Student: The target is 16S rRNA (guanine(966)-N(2))-methyltransferase RsmD: MRIIAGRWRSRPLETPEGAETRPTADRARETLFSMLTSRLGSFEGLTVLDLFAGSGALALEALSRGGQQAFLAERAPAARKAIEANIRKLDANARLIANDATALPPAKTPADLIFLDPPYGEGHWAPALASAQAMGWIAPHSWISLETARDEVVEPEGFTLETTRPVGKAALHLLRPTA

The starting minibinder is: SKKKREKEIKILEIVLKGQISYYIEKYWKGELSEEEKKEYLEQFSKNLEENIKKLGEKTVIDVLKKVLKQ

Predicted complex (target, then binder):
């Protein structure tokens, strides 16, 4: 796995030991960041929250493209090890702030961009999104990126589905807080 | 809808449990400054108020009692 663009372009990322690689991960990440670029124009100065961080690939990609800081939640020990190694290797302005995405600290700065890439089909993203909102991580201008299985229903209270893009057996959703 | 309300109540239970567990763990380890304690309690209170408006006070208190007995 490698950073796609920005100041760390082509840098390899450590992956969690024993982790299963999803077949569409590289294509999904490329598609997602194309979608985000179209909406944001620039990643410069953004605060990022990654609630199911894995290796930290999504958060670190956003930082590579100009993001200011990233906050990560990840519960799996192997994934947390990979995140720490990647942050250290890149000297990234990023840190792990929680194990459980439903038990977040209060935000000192709302996130401009929130990633949710949970295990498919278990509905874990809804409580995590609610936790982020409850603890001040979500602002009216925030973009929420959610990856699910293709047929998963996405109707979170308080959020509007802006777009859905299928990628293989997954779907990428962009959400906004409802005005 | 009854199904939508039940789902929201389940989500509230999970979030409240997570928030309380986070605070208790950090407090016990001495990892919260006075400012961090204040910020946590402010956000916690706002979350309760929002859910009281949405679900009703009795429902929210019942969920909170359930979480605190766990």
């Amino acid at each position: 796995m490698r950073i796609i663009a920005g100041r760390w372009r082509s840098r390899p990322l450590e992956t969690p030991e024993g982790a299963e690689t999803r077949p569409t991960a590289d294509r999904a990440r490329e598609t997602l960041f194309s979608m985000l670029t179209s909406r944001l124009g620039s990643f410069e100065g953004l605060t990022v929250l990654d609630l199911f961080a894995g290796s930290g690939a999504l958060a670190l990609e956003a930082l590579s493209r100009g993001g200011q800081q990233a906050f990560l939640a990840e519960r799996a020990p192997a994934a947390r090890k990979a995140i720490e190694a990647n942050i250290r290797k890149l000297d990234a302005n990023a840190r792990l702030i929680a194990n459980d995405a439903t038990a977040l600290p209060p935000a000192k700065t709302p996130a401009d961009l929130i990633f949710l890439d949970p295990p498919y089909g278990e509905g874990h993203w809804a409580p995590a999104l609610a936790s982020a909102q409850a603890m001040g991580w979500i602002a009216p201008h925030s973009w929420i990126s959610l990856e699910t299985a293709r047929d998963e229903v996405v109707e979170p209270e308080g959020f509007t589905l802006e777009t859905t893009r299928p990628v293989g057996k997954a779907a990428l959703h962009l959400l906004r807080p409802t005005a | 809808s009854k199904k939508k309300r039940e789902k929201e109540i389940k989500i509230l239970e999970i979030v409240l449990k997570g928030q309380i567990s986070y605070y208790i763990e950090k407090y016990w380890k001495g990892e919260l400054s006075e400012e961090e304690k204040k910020e946590y309690l402010e956000q916690f209170s706002k979350n309760l108020e929002e859910n009281i408006k949405k679900l009703g006070e009795k429902t929210v208190i019942d969920v909170l009692k359930k979480v605190l007995k766990q």

Tutor: All structures and binding effects here are computed, not measured.

Student: How does the binder mutation I24V fare against the baseline, our best design so far?

Tutor: About equally, by prediction. Position 24, in the binder's first helix, makes no lasting target contact as isoleucine or valine, so losing a methyl group probably matters little. The starting design remains the baseline.

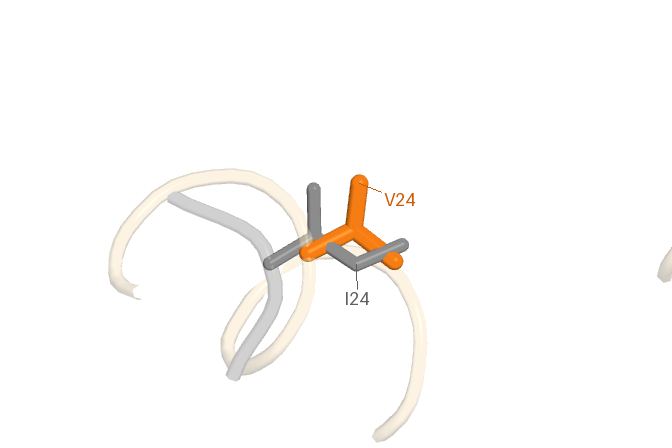
I24V, with no target residue near enough to draw; close-ups show old side chains in gray, new ones in orange and target residues in blue. Each close-up shows one of several predicted models, with close polar atoms joined by dashes; the description keeps to bonds found in a majority of the models.

Student: Would the binder bind better or worse after I14L/Y22S/E36N?

Tutor: Far worse, the prediction says, with no reliable placement on the target. In the baseline's first helix, I14 rests against target T102 and P127, and Y22 against A103 and P105. Binder E36, in the second helix, has no stable contact. Serine cannot replace a broad aromatic ring and leucine branches differently from isoleucine, so either could spoil the fit.

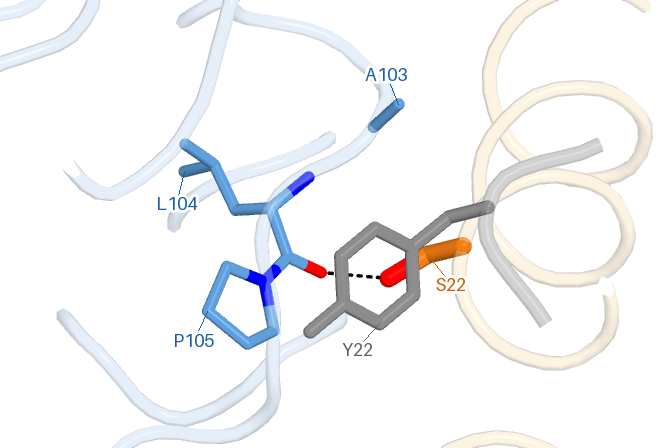
Y22S beside target A103, L104 and P105.

Student: After E8K/Q43L/E57K, does binding go down?

Tutor: No, predicted binding goes up, and this becomes the baseline. Binder E8 sits near the equally negative target E157, whereas K8 forms a salt bridge with it. In the second helix, L43 keeps glutamine's contact with target M135 and adds P106, both nonpolar partners. Position 57, in the third helix, stays off the interface. Binder K54 also pairs with E157 as K4 lets go, and I11 gains target A126. Charge matching and added packing are both plausible causes.

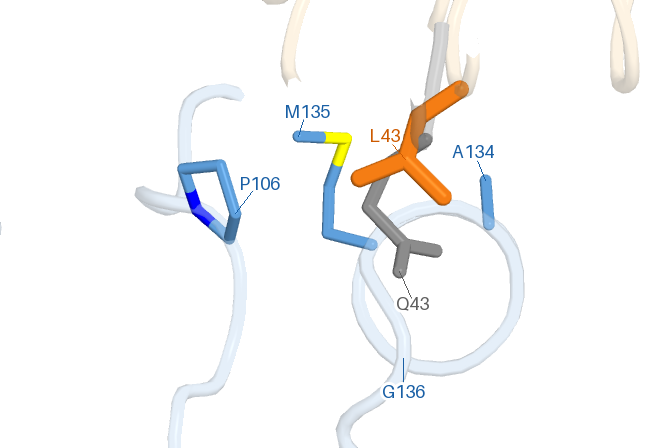
Q43L among target P106, A134, M135 and G136.

Student: Relative to that baseline, is Q19N/Y40F/N51R a tighter or a looser binder?

Tutor: Much looser in the prediction, which finds no convincing pose. In the baseline, binder Q19 leans on target M135, Y40 touches P106 and M135, and N51 has no regular partner. The shorter asparagine may fall short of M135, but the three effects cannot be separated.

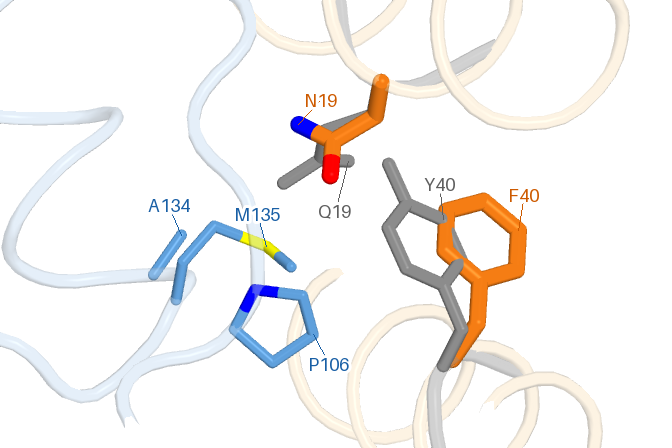
Q19N and Y40F, overlaid on the baseline pose, near target P106, A134 and M135.

Student: Which better describes I11V/Q19M/L43D, stronger or weaker than the baseline?

Tutor: Far weaker, as modelled, and its position on the target is uncertain. Valine shortens binder I11, which lies against target A126 and P127. Methionine removes the amide of binder Q19 beside target M135. Aspartate puts a short, charged group where L43 meets the nonpolar P106 and M135, which looks costly, though any of the three may contribute.

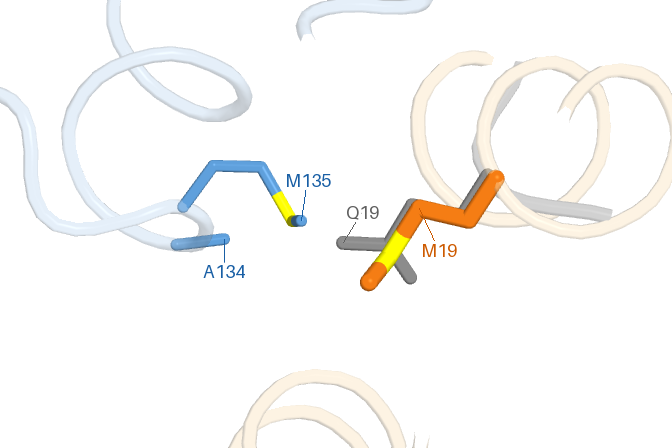
Q19M, overlaid on the baseline pose, beside target A134 and M135.

Student: Is it true that Y22M/E36R/Y40F leaves binding unaffected?

Tutor: No, binding is predicted to drop, and the binder sits differently. Position 22 leaves target A103 and P105 for D112 and H141. Binder R36 hydrogen-bonds to target L40 and S42 and lies against E44, where E36 had no partner. Binder F40 only grazes target L40, with P106 and M135 left behind. The new contacts apparently do not make up for the old site.

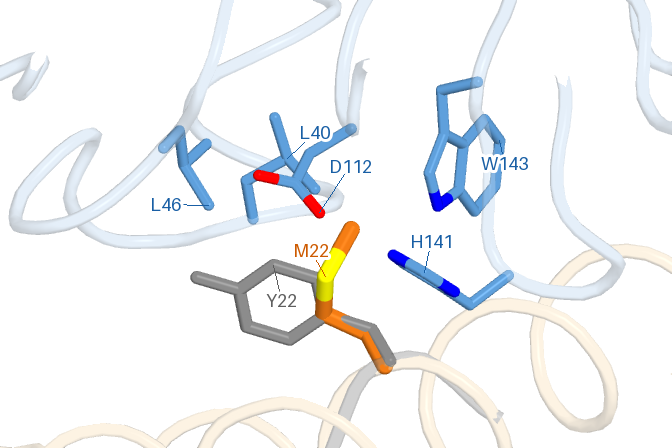
Y22M, with the baseline binder overlaid on the new pose, near target L40, L46, D112, H141 and W143.

Student: How does L43K fare?

Tutor: Better, by prediction, so it is the new baseline. K43 lies against target P106 and M135, just as leucine does. Meanwhile, binder Y40 eases away from M135 and K54 loses its salt bridge to E157, so the contacts do not explain the gain. Perhaps lysine's long carbon chain supplies the packing while its charged tip stays in water.

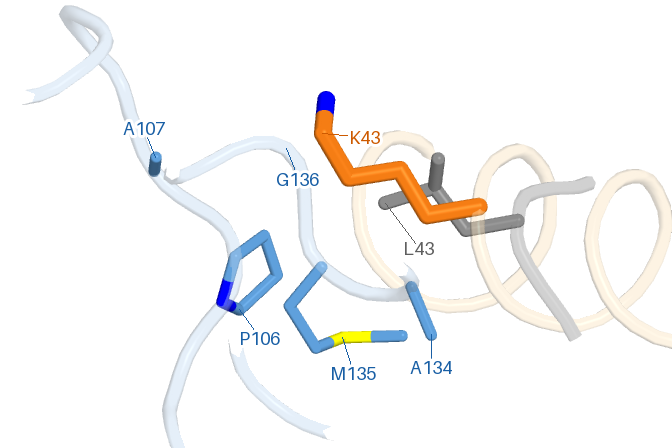
L43K among target P106, A107, A134, M135 and G136.

Student: Would binding be better or worse after G18A/Y40W/F44V?

Tutor: The prediction is much worse, with no dependable pose. All three positions only brush the target in the baseline: G18 at T102 and A103, Y40 at P106 and M135, and F44 at M135. Alanine and tryptophan add bulk where room may be scarce, while valine removes a ring that may support the binder's own fold.

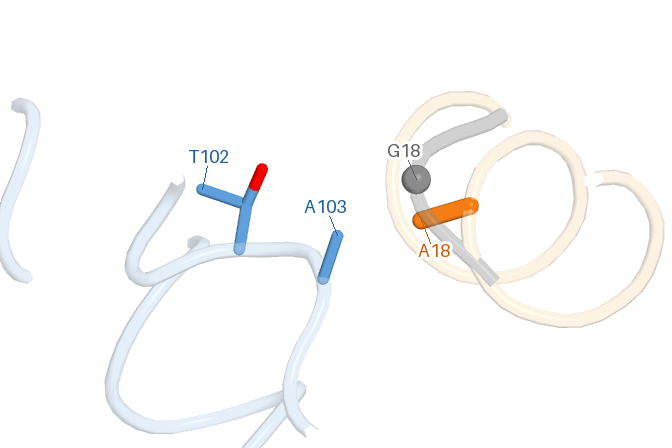
G18A beside target T102 and A103.

Student: Does binding fall after G18Y/K43Y/N47Y?

Tutor: Yes, predicted binding falls sharply. Binder Y18 presses on target T102, Y43 adds G136 to lysine's contacts, and Y47 keeps asparagine's contact with A134. Binder Q19 gains contact with target A103 and hydrogen bonds to S131 and the L104 backbone. However, binder I14 loses T102 and Y22 loses P105. The three large rings may disturb the first helix's fit, so new contacts are no guarantee of improvement.

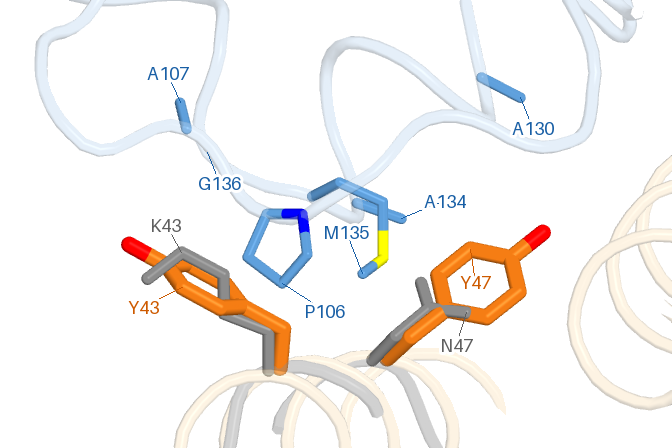
K43Y and N47Y near target P106, A107, A130, A134, M135 and G136.

Student: On the present baseline, does I24V make a tighter or a looser binder?

Tutor: Neither, as predicted affinity is about the same. Both side chains again stay clear of the target, and the baseline keeps I24.

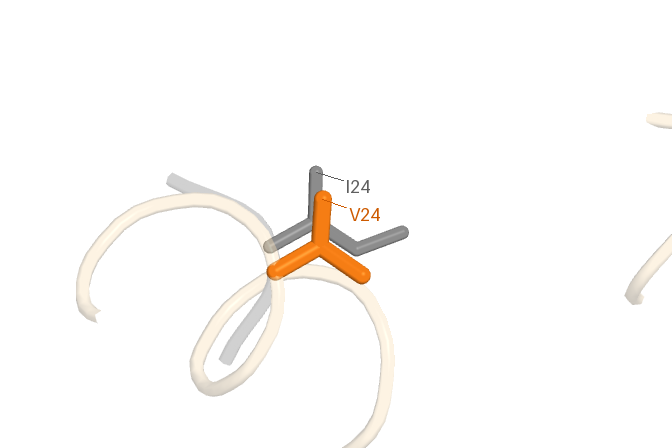
I24V, with no target residue within drawing range.

Student: Is the K43N mutant stronger or weaker?

Tutor: It is computed to be much weaker and has no trustworthy pose. Here a single mutation is responsible. Asparagine is short and polar, so it probably cannot cover target P106 and M135 as lysine does. It also tends to favor helices less.

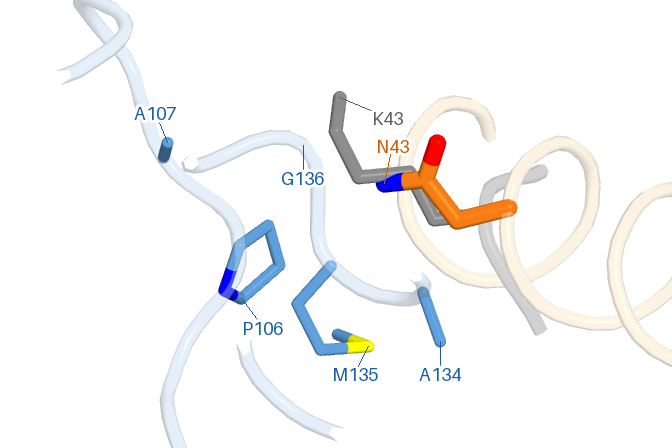
K43N near target P106, A107, A134, M135 and G136.

Student: Would K43H leave binding unaffected?

Tutor: No, a large drop is predicted. H43 keeps target M135 but loses P106, and binder Y40 regaining M135 does not compensate. A compact, rigid ring seems less able to span both residues than a flexible chain. K43 stays.

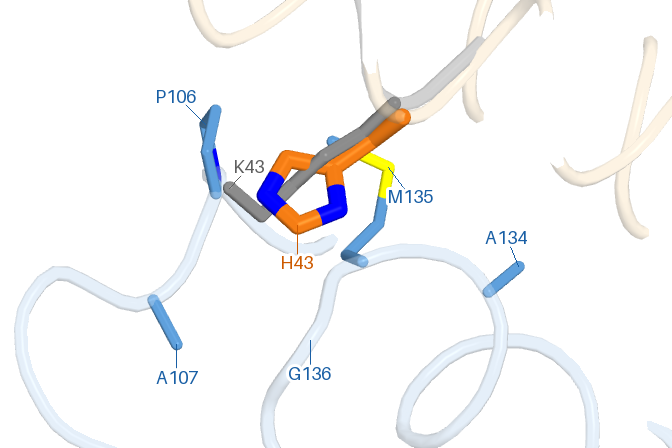
K43H near target P106, A107, A134, M135 and G136.

Student: How does Y22N/E39K/Y40T compare with the baseline?

Tutor: It fares far worse in the prediction and adopts another pose. Binder Y22 covers target A103, P105 and P106 in the baseline, but N22 hydrogen-bonds to E162 instead. Binder position 39 loses target P106, and position 40 loses its light touch on P106 and M135. Removing two aromatic rings around this proline-rich loop plausibly loosens the binder's hold.

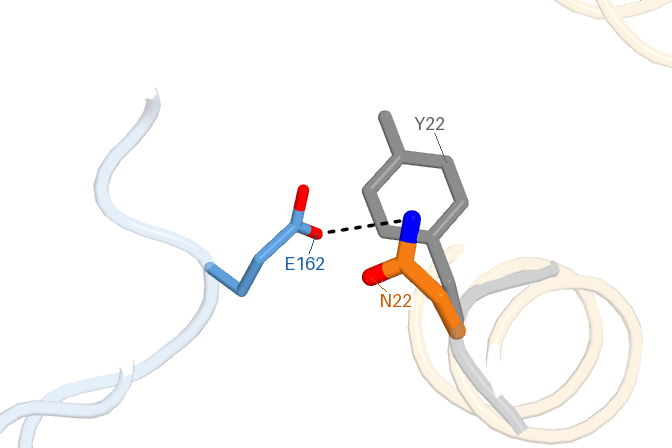
Y22N, with the baseline binder overlaid on the new pose, beside target E162.

Student: Is binding better or worse with G18H/Y22I/E39Y?

Tutor: Much worse, going by the prediction, and no clear pose emerges. Histidine adds a ring where binder G18 skims target T102 and A103. Isoleucine replaces Y22's flat face against A103, P105 and P106, and tyrosine enlarges binder E39 beside P106. Crowding and lost ring packing are both possible causes.

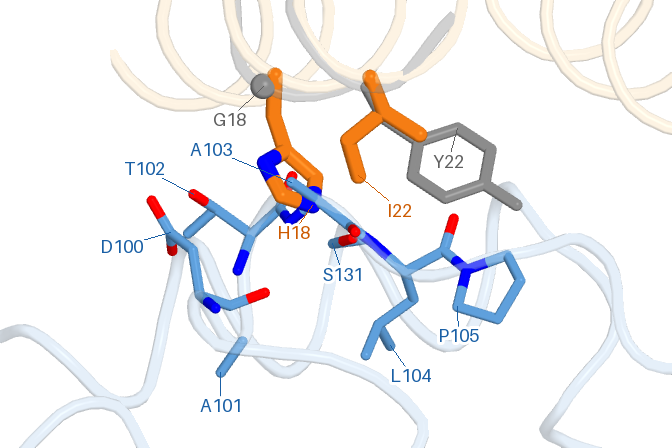
Y22I and G18H, overlaid on the baseline pose, near target residues including T102, A103, L104 and P105.

Student: After K8R/I24V/Y40F, does binding go down?

Tutor: No, it is predicted to rise, and all three mutations are kept. Binder R8 preserves lysine's packing and salt bridge with target E157, and V24 remains out of contact. F40 settles against target P106 and M135, which tyrosine only grazes, so dropping the hydroxyl may suit that nonpolar patch. Since I24V alone changes little, K8R or Y40F likely accounts for the gain. Y40F also appears in two poorer mutants, so its own effect remains uncertain.

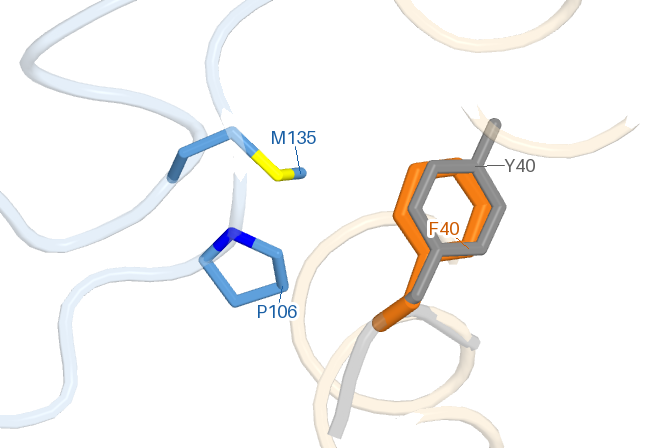
Y40F beside target P106 and M135.

Student: Which design is best overall?

Tutor: This last mutant, which carries E8R/I24V/Y40F/Q43K/E57K relative to the start. It is predicted to bind far better than the starting design, with a confidently modelled interface.

Its sequence is: SKKKREKRIKILEIVLKGQISYYVEKYWKGELSEEEKKEFLEKFSKNLEENIKKLGKKTVIDVLKKVLKQ

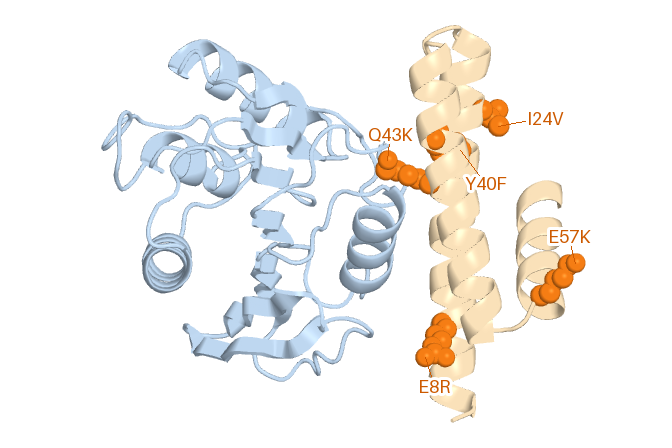
The final complex, with the target in pale blue, the binder in pale orange and side chains that differ from the start as orange spheres.

Student: What does this target want from a binder?

Tutor: The predictions favor mostly nonpolar packing, plus a positive side chain at binder position 8 facing target E157. Along the first helix, I11, I14 and V15 gather around target P127, Q19 meets M135, and Y22 lays its ring over A103, P105 and P106. From the second helix, F40 and K43 cover P106 and M135, while N47 rests on A134.

The clearest evidence is at position 43, where long, flexible lysine beats leucine and far outperforms asparagine and histidine. The predictions also favor keeping G18 small and Y22 aromatic, and avoiding a negative charge at 8 or 43, although those lessons come only from combined mutations. Position 24, away from the target, accepts either isoleucine or valine.